The surface this binder covered lies on a peptidase M15B domain-containing protein from Clostridiaceae. It takes in one face of a helix near the start of the chain, the neighbouring strand and the loops around them. The binder was a helical minibinder of 63 residues. All the structures and outcomes here were computed, and none was confirmed by experiment.

Target sequence: MLNEKTREAAVLFLRIAEDQGLEVMITETYRTQERQDYLYEQGRTRPGQVVTWTRNSQHTKRNAFDIAKNVRGEEYSDKEFFRKAAEIGEMIGLEAGYFWGDGKQDMPHFQMNRFGRIYYPEGYE

Starting binder sequence: DFIEEIRKKIREILAKAKSKEDLIIKILELMDEYKEEDPDAGFYIWRYVLIETNKRYAIRLIR

Backbone model:
Amino acid sequence: MLNEKTREAAVLFLRIAEDQGLEVMITETYRTQERQDYLYEQGRTRPGQVVTWTRNSQHTKRNAFDIAKNVRGEEYSDKEFFRKAAEIGEMIGLEAGYFWGDGKQDMPHFQMNRFGRIYYPEGYE
Amino acid sequence: DFIEEIRKKIREILAKAKSKEDLIIKILELMDEYKEEDPDAGFYIWRYVLIETNKRYAIRLIR
């Protein structure tokens, strides 16, 4: 379960995204520290592509969620969908991994800001 | 068959949800209920919500 503030942000995010015609599904919320450590070792001590930059994921703190496009066969291929979603998230106080630079882009990822502040656009309160 | 169990719960959620916000919260709670059994439960749940609502209009109809 997402923590209370991050769940509130996710609900607001999904409401706005739907109103803008984005078909969003949330694919992941909480991740165990054991799972995070396992993912971190891929491409380092285990073979495979590097898939995470940290052992200290906000998913283990119930403070992050991942999305996909809810269209079969196009879940991750529509980069404009993810850009629009990222803009919505940033507007309401989420930090979007889509905008992470230096080759660290994590297009599906969103996390609550460290202060837990949510900005409601007019008409969404 | 826990897939069919999930489907029945989704139908109940859709029948009882009082608002878009209520629907979203119930979907998130259902994902958590089944994530230990199947880490891909979220994909099944969101897809089946779409199927049961007969297209993309279901969340819009709850307004």
């Amino acid at each position: 379960m997402l923590n209370e503030k991050t769940r509130e942000a996710a609900v607001l995010f999904l409401r706005i995204a739907e109103d803008q015609g984005l078909e969003v599904m949330i694919t992941e919320t909480y991740r165990t520290q054991e799972r995070q450590d396992y993912l971190y070792e891929q491409g380092r001590t285990r073979p495979g592509q590097v898939v995470t930059w940290t052992r200290n994921s906000q998913h283990t703190k119930r403070n992050a969620f991942d999305i996909a496009k809810n269209v079969r066969g196009e879940e991750y291929s529509d980069k404009e969908f993810f850009r629009k979603a990222a803009e919505i998230g940033e507007m309401i106080g989420l930090e979007a991994g889509y905008f992470w630079g230096d080759g660290k882009q994590d297009m599906p990822h969103f996390q609550m800001n460290r202060f837990g502040r949510i900005y409601y656009p007019e008409g969404y309160e | 068959d826990f897939i069919e169990e999930i489907r029945k719960k989704i139908r109940e959620i859709l029948a009882k949800a009082k608002s878009k916000e209520d629907l979203i919260i119930k979907i998130l709670e259902l994902m958590d209920e089944y994530k230990e059994e199947d880490p891909d439960a979220g994909f099944y749940i969101w897809r089946y919500v779409l199927i049961e609502t007969n297209k993309r209009y279901a969340i819009r109809l709850i307004r």

The starting design could not be placed on the target with confidence. Each variant was built on the best design so far, the baseline, and compared with it.

## L50K

Engineered into the starting design, the L50K mutation tightened predicted binding. With Leu50 in the binder's third helix there had been no reliable pose. Lys50 formed a salt bridge with the target's Glu23 and a hydrogen bond to the backbone of its Asn70. A lysine can reach an acid and a backbone carbonyl with the same amino group, and this probably helped fix the binder in place. L50K became the baseline.

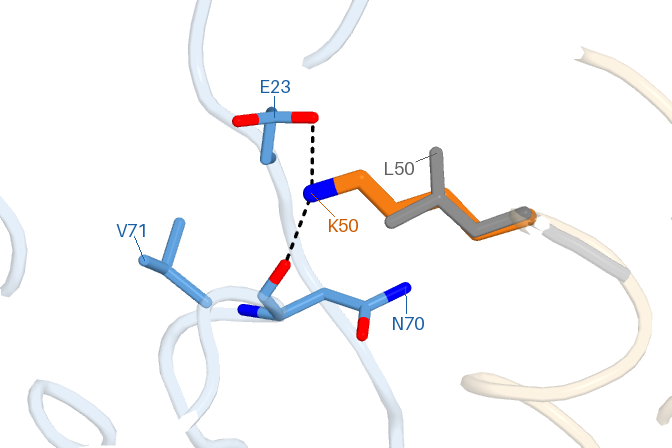
L50K beside the target's Glu23, Asn70 and Val71, with the old side chain in gray, the new one in orange and target residues in blue. Only one of the repeated predictions is pictured each time, with dashes for its possible hydrogen bonds; the text follows the consensus of the predictions, so the two can differ.

## G42D

Next came G42D, which was predicted to reduce binding. Gly42, also in the third helix, had made no consistent contact, whereas Asp42 lay against the target's Thr27. The aspartate found no salt bridge or hydrogen bond there, so the cost of bringing an unpartnered charge into the interface may have outweighed the added contact. Gly42 was kept.

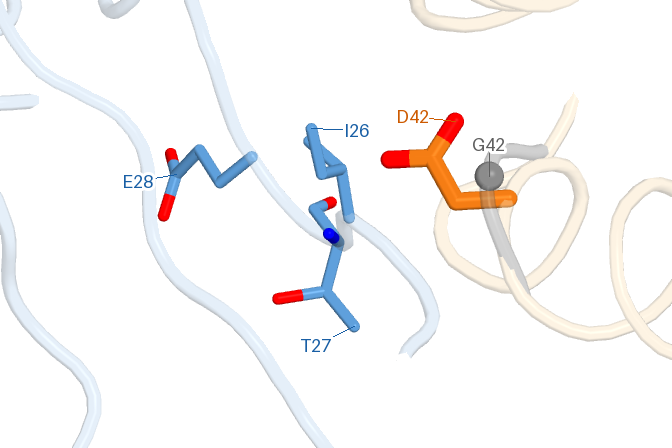
G42D with the target's Ile26, Thr27 and Glu28.

## I3R+R63N

Predicted affinity for the I3R+R63N variant went up. Position 3 lies in the binder's first helix and position 63 at its very end, and neither touched the target consistently before or after. Elsewhere, the binder's Met31 lost its contact with the target's Thr27. The contacts did not explain the gain, and neither mutation could be credited alone. Both were carried forward.

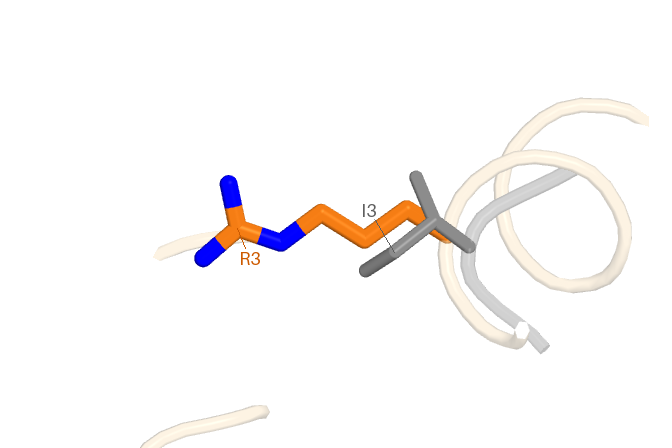
I3R, with no target residue near enough to be drawn.

## I25W+F43Y

In the model, I25W+F43Y left affinity about where it was. Ile25, in the binder's second helix, had only grazed the target's Val11, while Trp25 rested on both Val11 and Arg7. In the third helix, Tyr43 kept the packing of Phe43 on the target's Met25 and Thr27 and added a hydrogen bond to its Tyr76.

Against these gains, the binder's Glu29 left the target's Met1, and the binder's Lys35 lost a hydrogen bond to the backbone of the target's Tyr30. The changes may simply have cancelled. Neither mutation was kept.

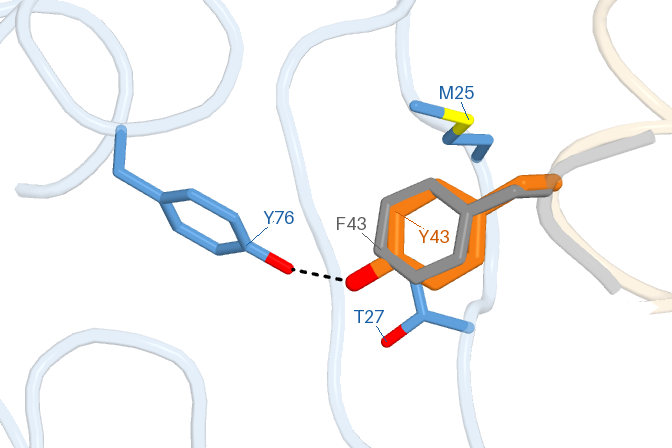
F43Y with the target's Met25, Thr27 and Tyr76.

## D32F+W46T

Computationally, the binder carrying D32F+W46T bound far less well than the baseline, and it no longer had a credible pose. Asp32, in the second helix, had packed on the target's Met1 and hydrogen-bonded to its backbone. Trp46, in the third helix, had lain across the target's Leu14, Met25 and Ile26, with a hydrogen bond to the Ile26 backbone and another from its own backbone to Asn70.

Phenylalanine cannot reproduce the aspartate's hydrogen bond, and threonine covers much less surface than an indole ring. Either loss could have been responsible, and the pair was discarded.

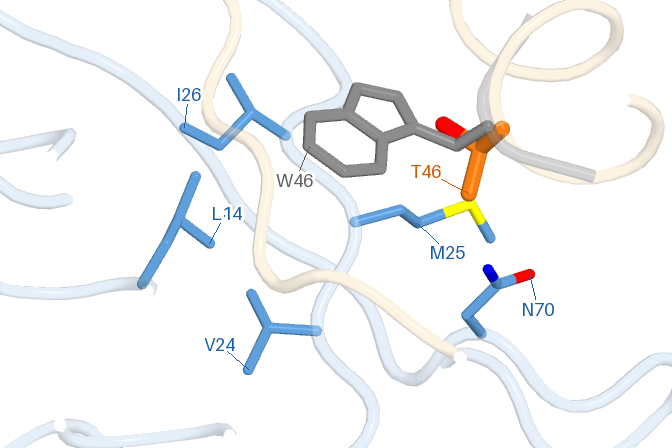
W46T laid onto the earlier design's pose, with the target's Leu14, Val24, Met25, Ile26 and Asn70.

## I24F

For the I24F variant, predicted binding was stronger than the baseline's. Ile24, in the second helix, had packed on Val11 and Leu14 of the target helix. Phe24 kept both and extended to Arg15, although the binder's Glu29 lost touch with the target's Met1. The broader ring probably covered this helical face more fully, since the long stem of an arginine offers packing surface too. I24F joined the baseline.

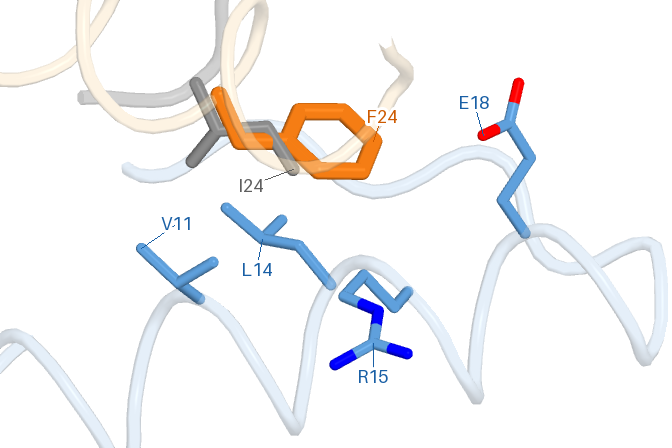
I24F with the target's Val11, Leu14, Arg15 and Glu18.

## W46S

Introduced into that baseline, W46S greatly loosened predicted binding. Trp46 had still been packing on the target's Leu14, Met25 and Ile26 and making its hydrogen bonds to Ile26 and Asn70. With serine, no dependable pose remained.

This time the tryptophan had been replaced alone, which showed that losing it could be enough to undo the modelled complex. Its ring spanned the target's helix and strand while also satisfying a backbone group, a combination presumably beyond a short serine or threonine. Trp46 stayed.

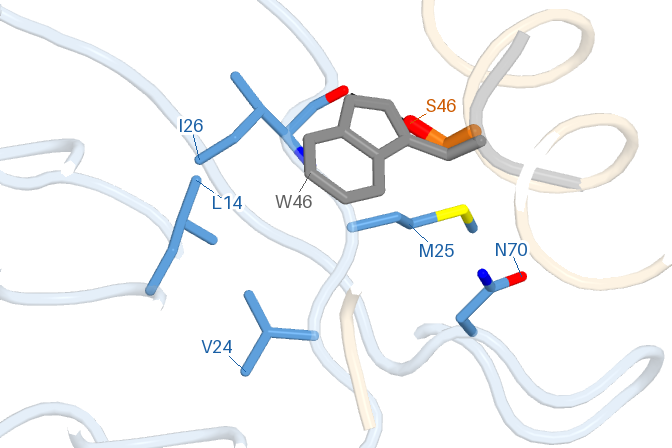
W46S with the target's Leu14, Val24, Met25, Ile26 and Asn70.

## L28V

The prediction for L28V was a large reduction in binding. Leu28, in the second helix, had packed on the target's Ile26. Val28 touched the target's Met1 instead, and the whole pose shifted. The binder's Phe24 left the target's Arg15 and picked up Arg7 and Ala10, and the binder's Ile25 reached Met1. Meanwhile its Lys20 and Asp32 lost their packing on the target's Glu18 and Met1, respectively.

Valine is shorter than leucine and less comfortable in a helix. It probably could not reach Ile26 from the original position, leaving the binder to settle into a poorer fit. Leu28 was retained.

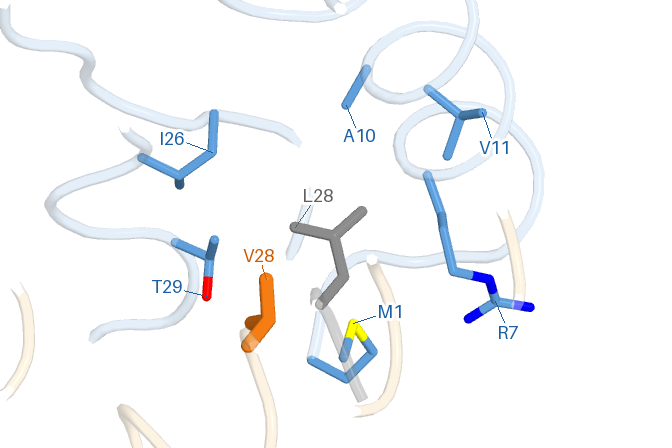
L28V with the target's Met1, Arg7, Ala10, Val11, Ile26 and Thr29.

## I25P+R47K

Predicted affinity for I25P+R47K fell steeply, and the binder's placement became uncertain. Ile25 had packed on the target's Val11. Arg47, in the third helix, had formed a salt bridge with the target's Glu75 and lain against its Arg72 despite their like charges.

Proline lacks the backbone hydrogen that a helix needs and may have distorted the second helix. Lysine keeps the charge of arginine but lacks the flat guanidinium group that can stack on another arginine. The two effects could not be separated, and neither mutation went forward.

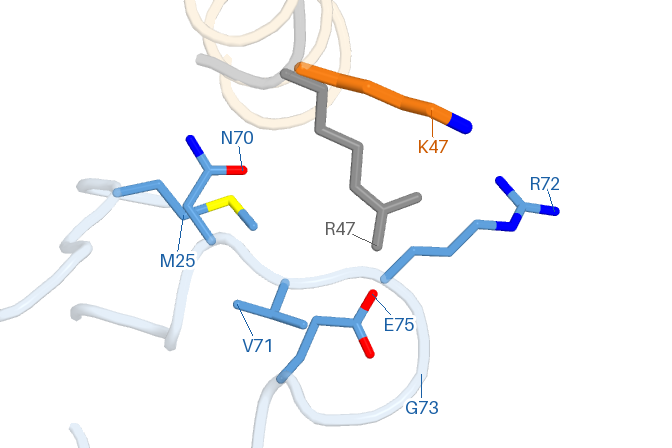
R47K laid onto the earlier design's pose, with the target's Met25, Asn70, Val71, Arg72, Gly73 and Glu75.

## D32M

On its own, D32M sharply lowered computed affinity and left no trustworthy pose. In this baseline, Asp32 merely packed on the target's Met1, which seemed too little to account for such a loss. An acid may be favored near the positively charged start of the target chain, or a longer, nonpolar side chain may fit badly there. Asp32 was kept.

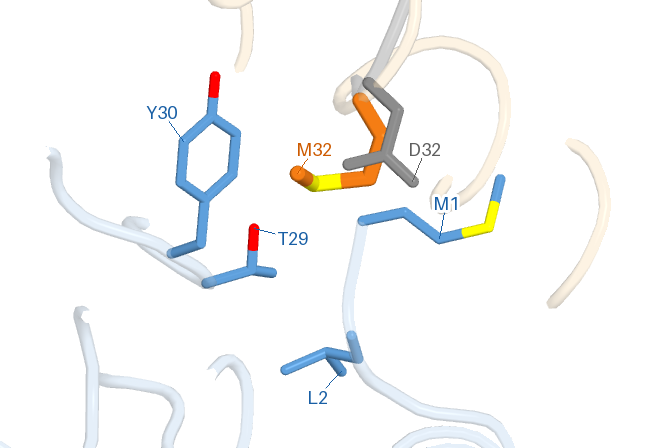
D32M laid onto the earlier design's pose, with the target's Met1, Leu2, Thr29 and Tyr30.

## K50L

In the calculation, the binder carrying the reversion K50L bound much less favorably than the baseline. Leu50 still packed on the target's Asn70, as Lys50 had, but lost the hydrogen bond to that backbone and the salt bridge with the target's Glu23. A new salt bridge between the binder's Lys20 and the target's Asp19 did not compensate.

With the position now tested in both directions, the lysine's charged tip looked to be the source of its advantage. Lys50 remained.

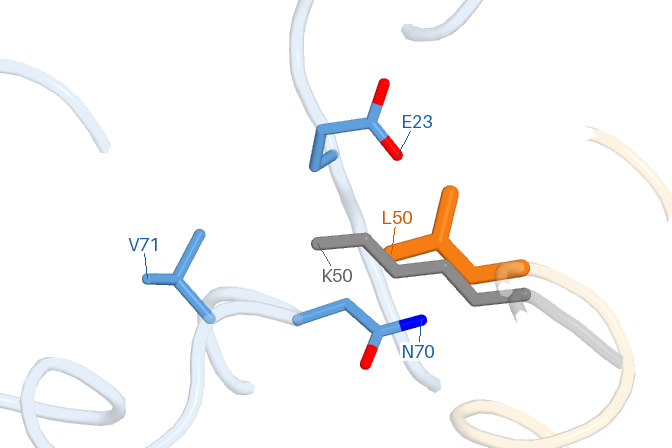
K50L with the target's Glu23, Asn70 and Val71.

## E21K

The E21K variant had predicted binding on par with the baseline. Glu21, in the second helix, had packed on the target's Val11, and Lys21 lay against the target's Arg15 instead. Neither formed a salt bridge. That a charge reversal mattered so little suggested a peripheral position, contributing mostly through the stem of its side chain. The baseline kept Glu21.

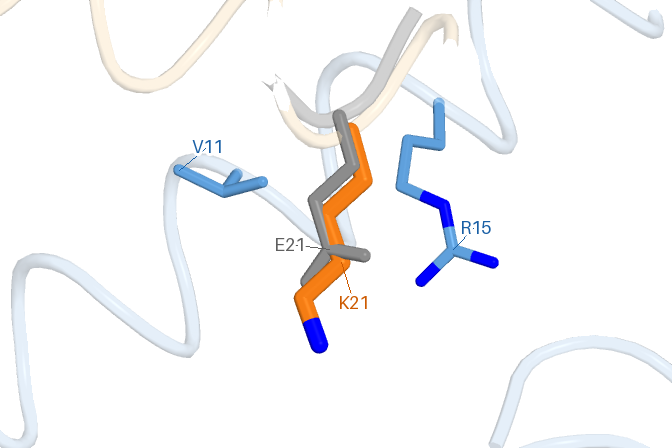
E21K with the target's Val11 and Arg15.

## F24Y

Built into the baseline, F24Y essentially preserved predicted binding. Tyr24 packed on the target's Val11, Leu14 and Arg15 just as Phe24 had, and its hydroxyl added a hydrogen bond to the target's Glu18. Such a bond often brings little net gain where both partners could otherwise bond to water. The ring appeared to be doing the work, and Phe24 stayed.

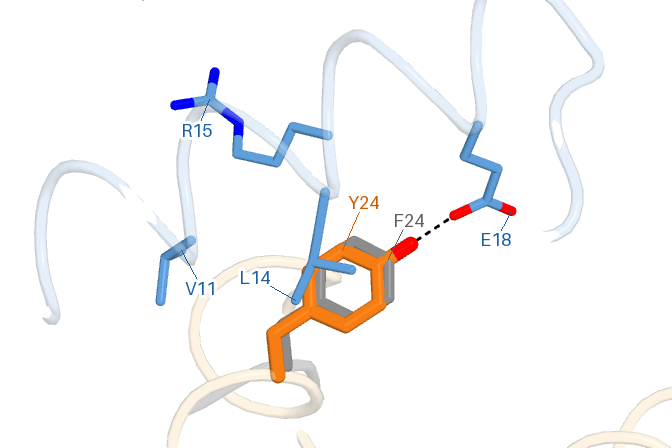
F24Y with the target's Val11, Leu14, Arg15 and Glu18.

## K20F

With K20F, the model called for a large drop in binding. Lys20, in the second helix, had packed on the target's Glu18 and formed a salt bridge with it. Phe20 turned instead to the target's Val11, Leu14 and Arg15, the patch already used by the binder's Phe24, which lost Arg15. The binder's Lys35 also left the target's Tyr30, while its Ile25 gained the target's Arg7 and its Leu28 and Glu29 gained Met1.

The variant had apparently traded a useful salt bridge for a second ring competing for the same surface, and the new packing did not repay the loss. Lys20 was retained.

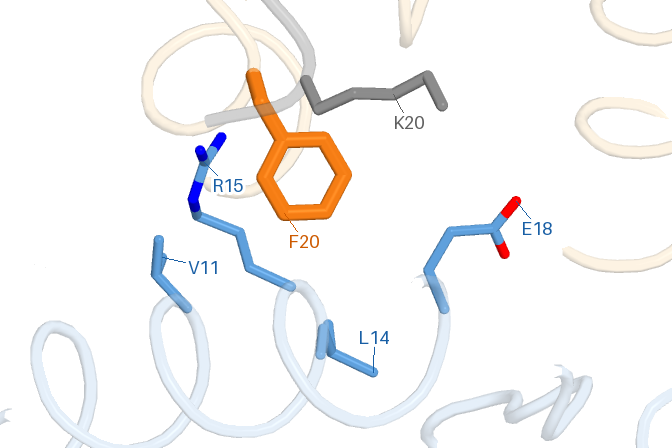
K20F with the target's Val11, Leu14, Arg15 and Glu18.

## L28E

Predicted affinity for the L28E variant went far down, with no convincing pose left. Glutamate put a charge where Leu28 had met the target's nonpolar Ile26, and burying it there would probably have been costly. Together with the valine result, this suggested that the position needed both the reach and the hydrophobicity of leucine. The mutation was dropped.

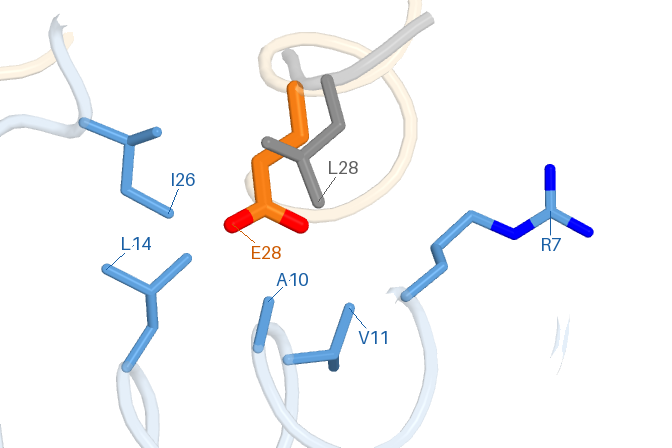
L28E laid onto the earlier design's pose, with the target's Arg7, Ala10, Val11, Leu14 and Ile26.

## F24Q

As for F24Q, it lowered modelled affinity by a wide margin. Of the target residues that Phe24 had covered, Gln24 kept Leu14 and lost Val11 and Arg15. The series at this position pointed to broad nonpolar coverage: phenylalanine and tyrosine were comparable, isoleucine had trailed phenylalanine, and the flexible, polar glutamine served poorly. Phe24 was kept.

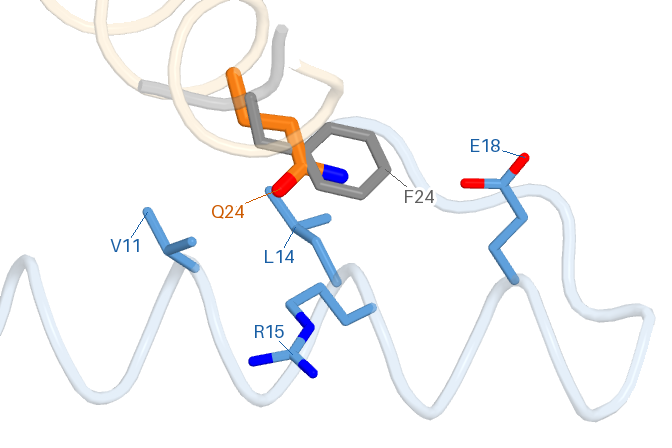
F24Q with the target's Val11, Leu14, Arg15 and Glu18.

## D32Y

Computationally, the binder carrying D32Y bound far more weakly than the baseline. The packing of Asp32 on the target's Met1 gave way to a complex with no settled pose. Tyrosine, like methionine, is bulkier than aspartate and uncharged, so size, charge or both may have mattered. The contacts alone could not say which, and Asp32 remained.

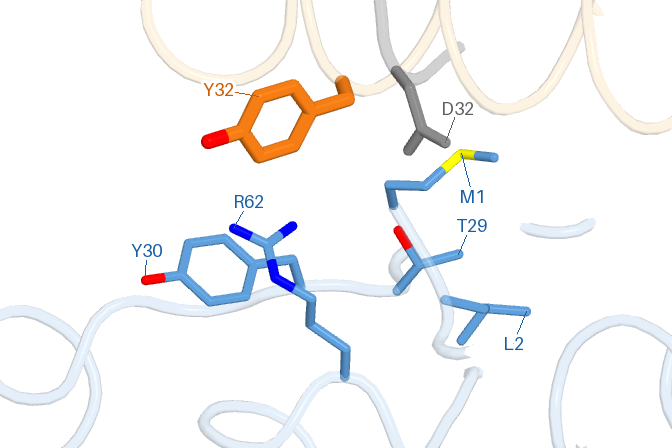
D32Y with the target's Met1, Leu2, Thr29, Tyr30 and Arg62.

## The design and its target

The best design carried I3R+I24F+L50K+R63N. It was predicted to bind far better than the starting design, through a confidently modelled interface formed by its second and third helices.

Final binder sequence: DFREEIRKKIREILAKAKSKEDLFIKILELMDEYKEEDPDAGFYIWRYVKIETNKRYAIRLIN

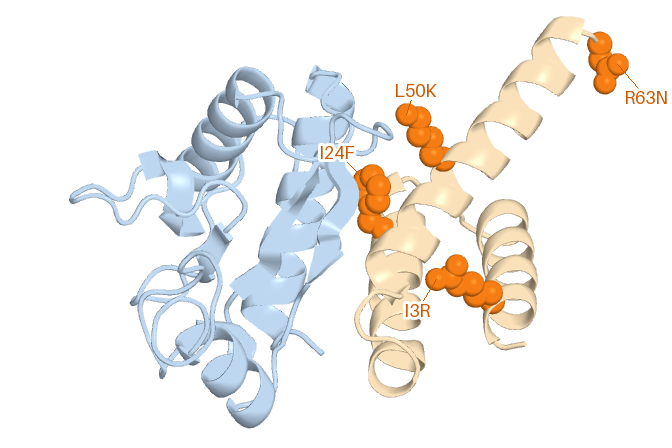
The whole final complex, with the target in pale blue, the binder in pale orange and the side chains that differ from the start as orange spheres.

The predictions favored a nonpolar centre built from well-fitted side chains. On the binder, that meant Trp46 across the target's Leu14, Met25 and Ile26, Leu28 on Ile26, and phenylalanine or tyrosine at position 24 over Val11, Leu14 and Arg15. The binder's Ile25, Met31 and Phe43 added packing, though none was tested alone.

Around that centre, the predictions favored lysines facing the target's acids: Lys50 at Glu23 and the Asn70 backbone, and Lys20 at Glu18. The binder's Arg47 also paired with the target's Glu75, but its own contribution was never isolated. Asp32 was preferred beside the target's Met1 for reasons that remained unclear, while position 21 accepted either charge.

The changes to avoid, on these predictions, were smaller or polar replacements at binder positions 24, 28 and 46, nonpolar residues in place of Lys20 or Lys50, bulky uncharged residues at 32 and aspartate at 42. Proline in the second helix was also suspect, though it was only tried in a pair. Added contacts were no guarantee of a predicted gain, particularly when they displaced existing ones.